Changing a minibinder against a YunC family protein

The target is a YunC family protein from Candidatus Methanomethylicales.

Target sequence: MIEISQIENLNAIGIKVSMPGAPPLILIRGTRGALFCGYLNTEVAERLGLAAAIVGGVKNFEEMLEKPVTYSTRKAIELGVKPGMSGRDALNLLI

Starting binder: MKKKKIKLSEEDKPIIAEDLILIIQFMSDQGSPSDEKSIEEGFKFLKSLIENGFSKEDLIKILKIMIKAFEDDPEYAEFFEKLLKKLEES

In silico complex, binder last:
Amino acid sequence: MIEISQIENLNAIGIKVSMPGAPPLILIRGTRGALFCGYLNTEVAERLGLAAAIVGGVKNFEEMLEKPVTYSTRKAIELGVKPGMSGRDALNLLI
Amino acid sequence: MKKKKIKLSEEDKPIIAEDLILIIQFMSDQGSPSDEKSIEEGFKFLKSLIENGFSKEDLIKILKIMIKAFEDDPEYAEFFEKLLKKLEES
């Protein structure tokens, strides 16, 4: 099942894909980049030149906004997104 | 946290589809993206995207881009190639 939601009246679209027996796929897409759950392959994201930040171990959008970024692609770093930021702070730089 | 369920605009659909395809190679419990379980789960995911209004044609274009992007990593290229084949057959 796929949930598609606008997040906190931001220009940000949350996507959650429920997967029985496994952690859900979660992302929040902003206009300049996106937050991704730990499923994202960082080498792929870098190769494609994406502005992406990983927030791992999340089960819903709230956790994604609360937990720290563990990896930020070069393009996301150019936008000011750094490891250690909360997902919310990172998202605000990507919208 | 506030959230509101929405329907994707036609402009946003290909962007979101690309995001989702980028992460589907890890939907299996197995270590190889090209095993049959991984391909089956990836194809189920693609079908659910279509059921949620994503264009089959856009998904095909995105898979071709992924195959090209991974041409120097055969295991991932094969994963996307097998998904493309299943999608084209459906």

All structures and outcomes here are computed predictions, not experimental measurements.

Q: What is the predicted consequence for binding of the binder substitution L8A?

A: Binding is predicted to become much weaker, so the starting design remains the current lead. L8, in a binder loop, rests against target I4 and I13. With alanine, no reliable binding pose emerges, suggesting that a methyl group is too small to cover these hydrophobic residues.

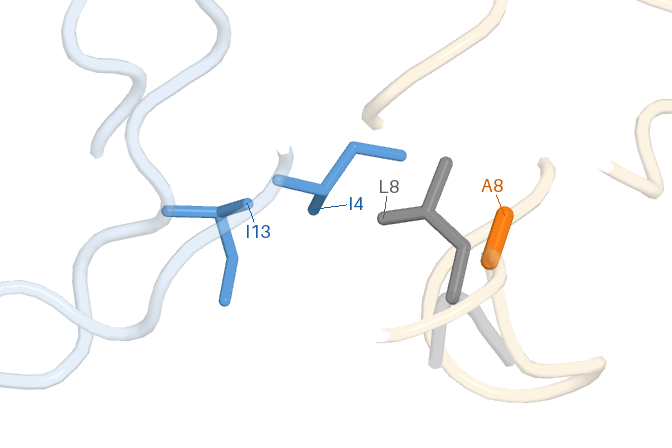
L8A beside target I4 and I13, with the old side chain gray, the new one orange and target residues blue. In every panel, a dashed line is a polar contact in that particular model; the discussion ignores those that don't recur across predictions.

Q: How does L8K stack up against the current lead?

A: Far behind it in predicted binding. Again the binder cannot be placed with confidence. Lysine has the length that alanine lacks, but its charged tip probably suits target I4 and I13 poorly.

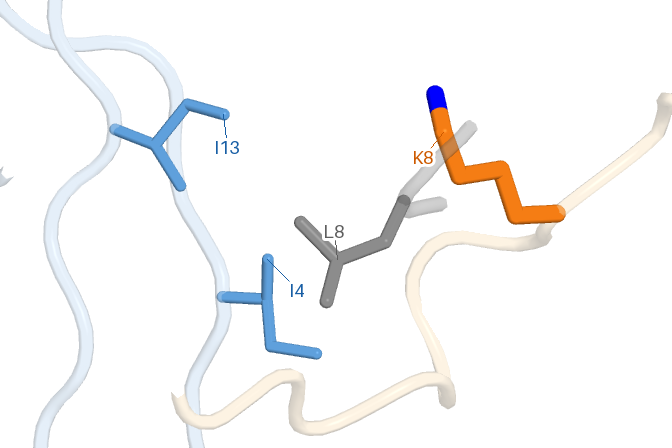
L8K laid onto the earlier design's pose, with target I4 and I13.

Q: Is predicted binding gained or reduced with I23L?

A: Gained, by a wide margin, and this variant becomes the current lead. In the binder's first helix, leucine keeps isoleucine's contacts with target L25, F36, Y39 and L40 and adds C37. Binder L22 also gains a backbone hydrogen bond with target N41. Branching farther from the backbone may let the helix settle better on this largely hydrophobic patch.

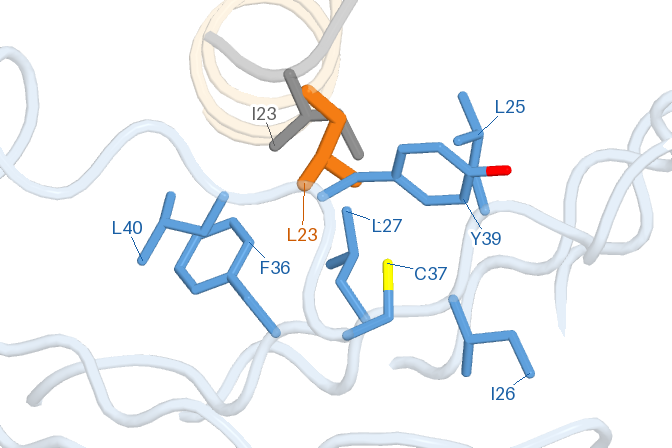
I23L among target L25, F36, C37, Y39 and L40.

Q: True or false: Q30H would boost the binder's predicted affinity.

A: False; predicted affinity falls sharply. Neither residue at this loop position touches the target consistently. Elsewhere, binder D73 gains a salt bridge with target R47, while binder L22 loses its contact with target F36 and its hydrogen bond with N41, so the harm may be indirect.

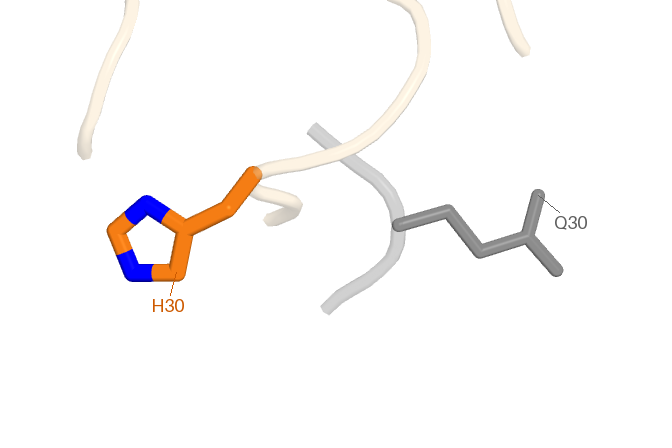
Q30H, with the old binder laid onto the new pose and no target residue close enough to draw.

Q: What does D19V do to binding?

A: Modelled binding becomes much weaker. D19, in the first helix, lies against target L27 and F36 and forms a salt bridge with R29. Valine cannot pair with that arginine, which may be why the variant has no dependable pose.

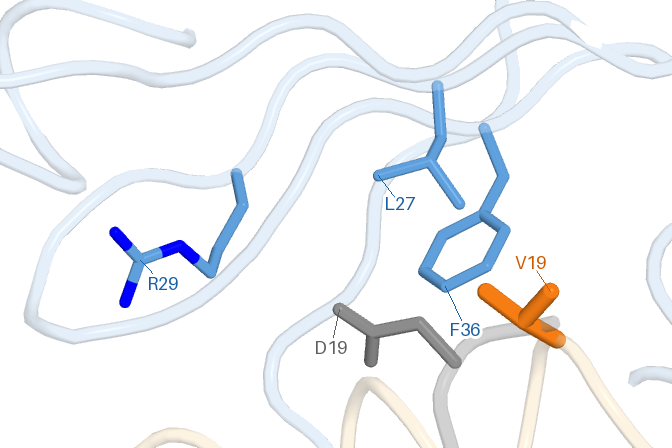
D19V near target L27, R29 and F36.

Q: How does I65K compare with the current lead?

A: It comes out ahead in predicted binding and is carried forward. In the third helix, isoleucine only grazes target L48, whereas lysine lies against it, probably using its long hydrocarbon stem. Binder K5 also picks up contact with target E3, and binder F80 with target V44.

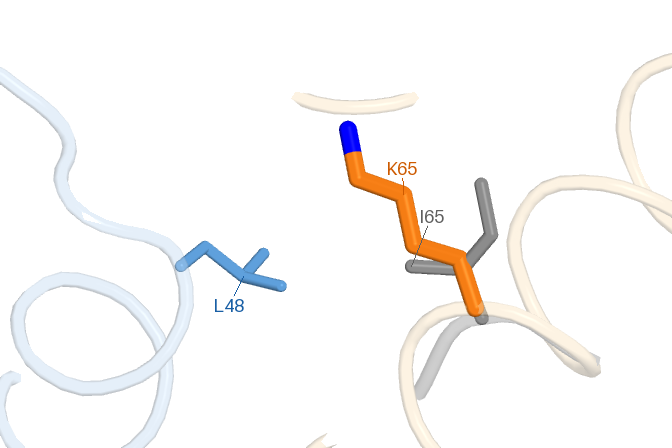
I65K beside target L48.

Q: Is computed binding gained or reduced with D19S?

A: Greatly reduced. Serine still touches target F36 but loses L27 and the salt bridge with R29, and the binder's N-terminus loses its hold on target E8. Polarity alone apparently cannot replace aspartate's charge.

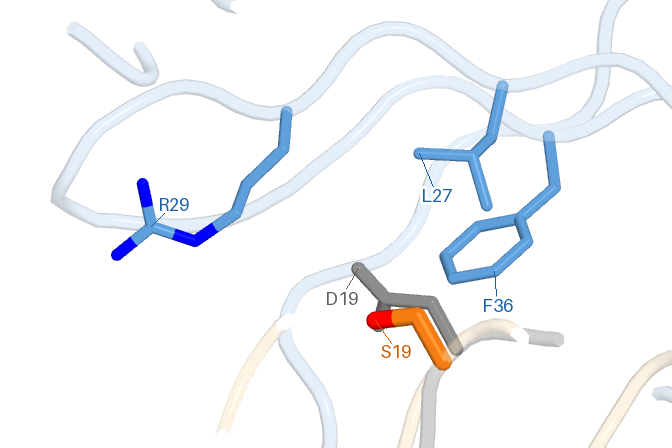
D19S near target L27, R29 and F36.

Q: True or false: K2L, D12S and I16L together would raise affinity.

A: False; predicted affinity goes down. Binder L2 keeps the backbone hydrogen bond with target E8. In the first helix, S12 nearly loses target I13, while L16 adds it to its contacts with I15 and R29. Binder D73 also comes near the like-charged target E43. No single substitution can be blamed.

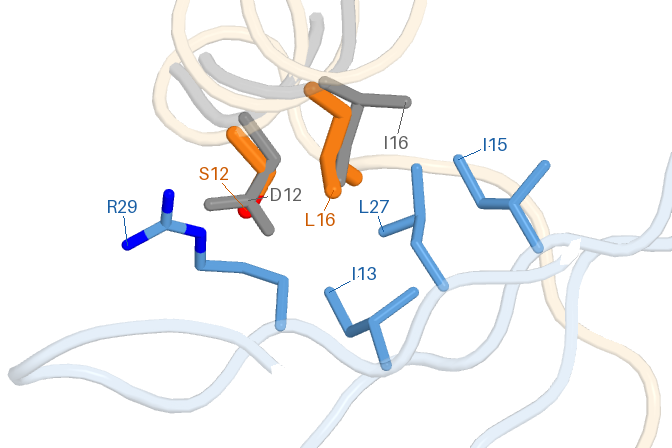
I16L and D12S with target I13, I15, L27 and R29.

Q: What consequence does K2R have for binding?

A: Essentially none is predicted, and the current lead stays. Arginine in this loop packs less against target E8 but keeps the hydrogen bond to it, which joins the two backbones and needs no particular side chain.

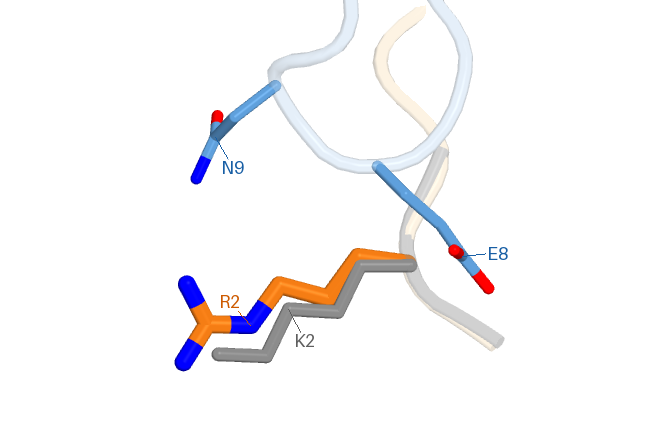
K2R beside target E8 and N9.

Q: How does a variant with K3N, L22I and L23M stack up against the current lead?

A: Roughly level in predicted binding, so it is not kept. Binder strand position 3 trades its salt bridge with target E3 for hydrogen bonds to E62 and the E8 backbone. In the first helix, I22 loses target L50, and M23 exchanges target C37 for L27. Gains and losses may cancel.

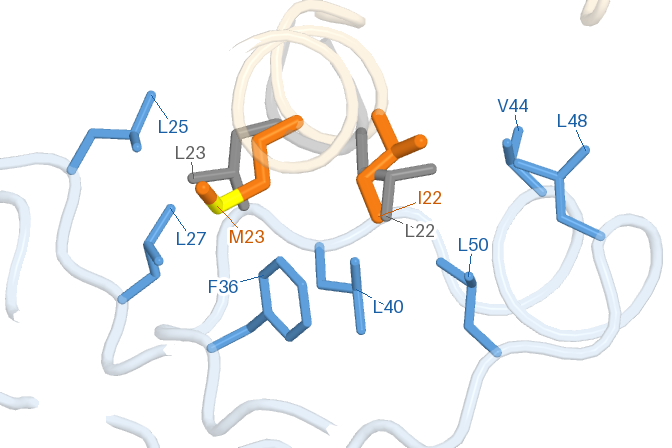
L23M and L22I with target L25, L27, F36, L40, V44 and L50.

Q: Is predicted binding gained or reduced with I6V, F26K and M66F together?

A: Gained, and all three join the current lead. Binder V6 keeps its backbone hydrogen bond with target I4 but no longer touches Q6 or I13. In the first helix, K26 stays against target Y39 and hydrogen-bonds to the L40 backbone, while binder M27 takes over phenylalanine's contacts with target M19 and L25. In the third helix, F66 covers target V44 and L48 as methionine does. This step cannot show which substitution deserves the credit.

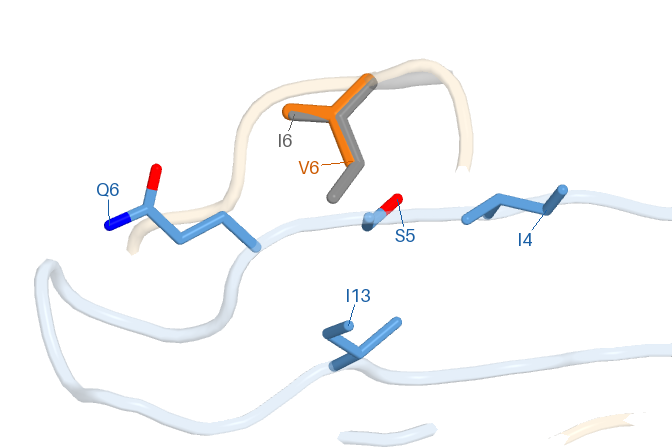
I6V beside target I4, S5, Q6 and I13.

Q: True or false: L20Y would increase affinity for the target.

A: False; computed affinity drops steeply. In the first helix, tyrosine keeps leucine's contacts with target I15 and L27, adds V17 and L25, and hydrogen-bonds to the I15 backbone. However, binder L23 loses target L25 and binder D12 loses target I13. The larger ring may make its contacts at other residues' expense.

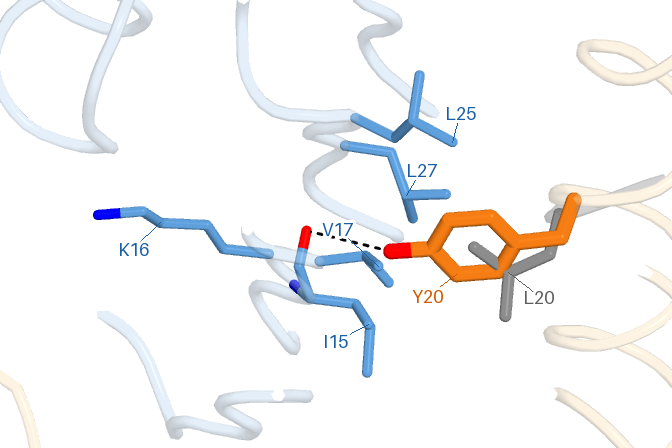
L20Y among target I15, V17, L25 and L27.

Q: What effect does F70M have on binding?

A: Predicted binding is about unchanged, and F70 stays. Both side chains reach from the third helix to target E43, V44 and R47, so an aromatic ring seems unnecessary here.

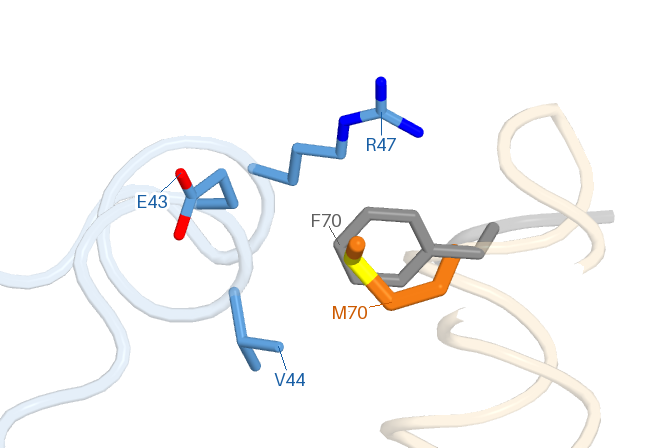
F70M beside target E43, V44 and R47.

Q: Where does K2N stand against the current lead?

A: About level in modelled binding, and it is not adopted. Asparagine keeps the backbone hydrogen bond with target E8 and adds some packing there, again suggesting that this side chain matters little.

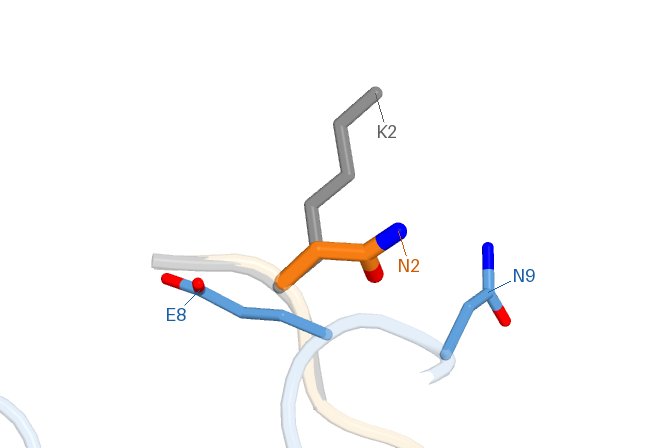
K2N beside target E8 and N9.

Q: Is predicted binding gained or reduced with L22Y?

A: Neither; it hardly moves, and L22 stays. Tyrosine still touches target L40, V44 and L50 and reaches A45 and L48, but gives up F36 and the backbone hydrogen bond with N41. The trade appears even.

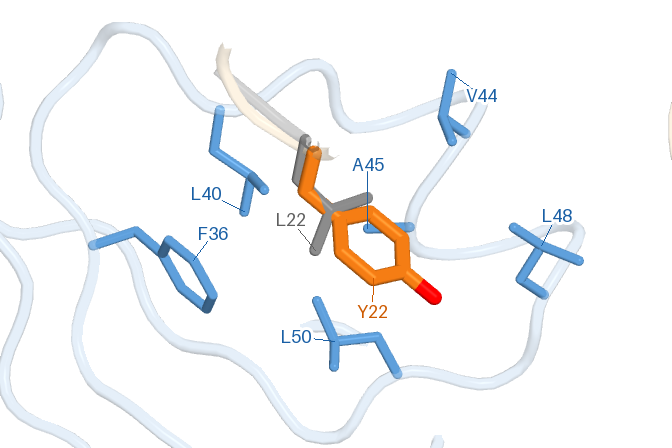
L22Y among target F36, L40, V44, A45, L48 and L50.

Q: True or false: M27A would boost affinity.

A: False; predicted affinity stays about level, and M27 remains. Alanine at this first-helix position keeps target L25 and touches Y39 instead of M19, so methionine's length looks dispensable.

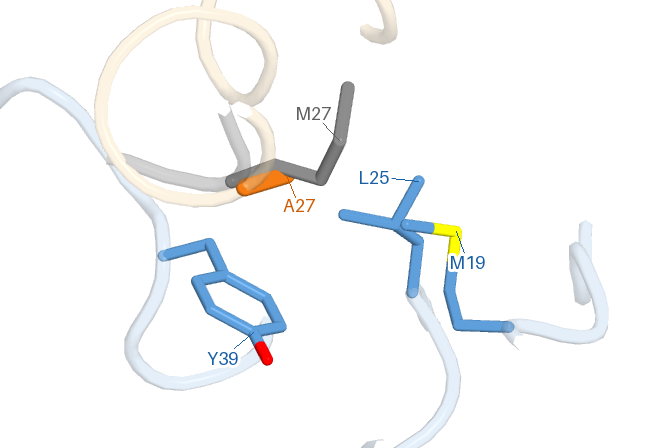
M27A near target M19, L25 and Y39.

Q: What consequence do K2D, D19W and F70L together have for binding?

A: Binding is predicted to weaken greatly. Binder D2 keeps the backbone bond with target E8. Binder W19 spreads onto target A34 and L50 but cannot form the R29 salt bridge, which passes to binder D12. Binder L70 holds target V44 but loses E43 and R47. The earlier steps make losing D19 a likely cause, though this one does not isolate it.

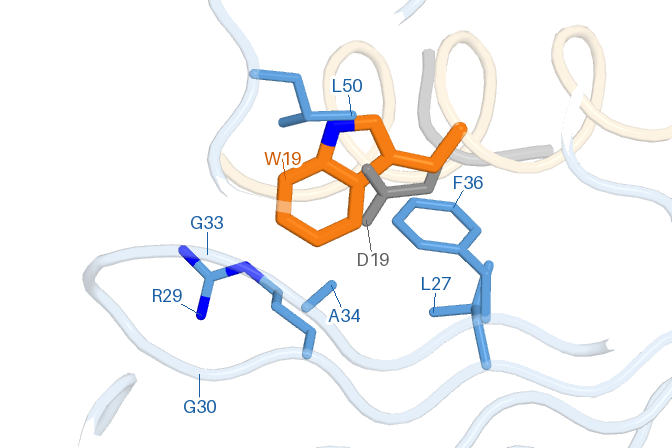
D19W among target L27, R29, A34, F36 and L50.

Q: How does the combination of D12M, L23I and Q25N fare against the current lead?

A: It falls behind in predicted binding. All three sit in the first helix. M12 leaves target I13 and only brushes R29, I23 loses target C37 and L40, and the shorter N25 loses glutamine's hydrogen bond to target N41. Binder K26 also lets go of target L40. Undoing I23L plausibly contributes, but the effects cannot be separated.

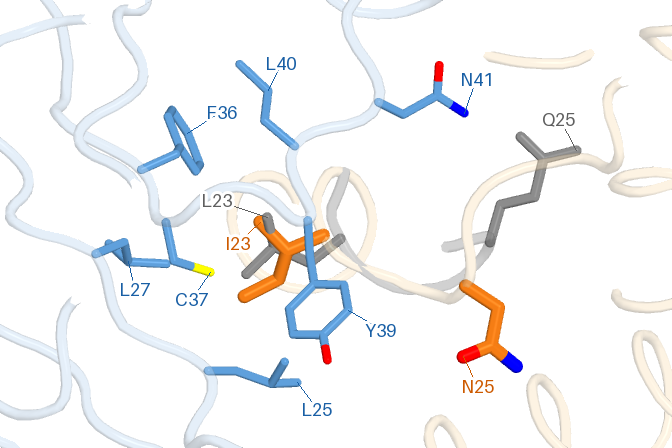
L23I and Q25N with target L25, F36, C37, Y39, L40 and N41.

The best design overall carries I6V, I23L, F26K, I65K and M66F. Its interface is modelled with confidence, and it is predicted to bind far better than the starting design.

Final binder: MKKKKVKLSEEDKPIIAEDLILLIQKMSDQGSPSDEKSIEEGFKFLKSLIENGFSKEDLIKILKKFIKAFEDDPEYAEFFEKLLKKLEES

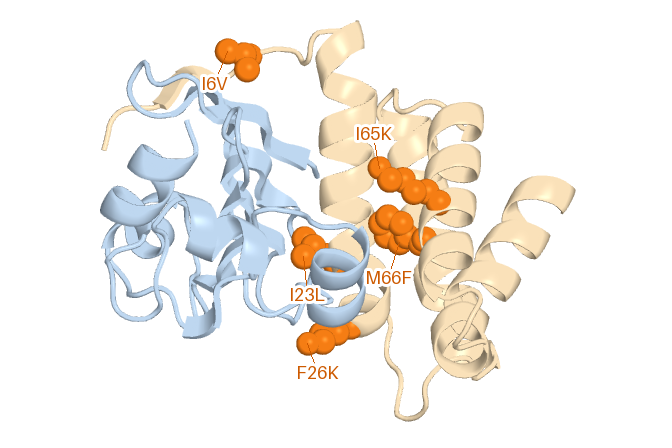
The final complex, with the target pale blue, the binder pale orange and side chains that differ from the start as orange spheres.

Against this target, the predictions favor a binder whose first helix combines well-fitted hydrophobic side chains with a charge pair: leucine at 23 on target L25, F36, C37, Y39 and L40, leucine at 20 on target I15 and L27, and aspartate at 19 facing target R29. They also favor leucine at binder position 8 against target I4 and I13, and lysine over isoleucine at 65 beside target L48. Binder V6, K26 and F66 are supported only as a set.

The binder's N-terminal stretch pairs with target I4, Q6 and E8 through backbone hydrogen bonds, and binder positions 2, 22, 27 and 70 tolerate the single substitutions tried. The predictions argue against a small or charged residue at binder position 8, losing the acid at 19, a bulky tyrosine at 20, a return to isoleucine at 23, and histidine at 30.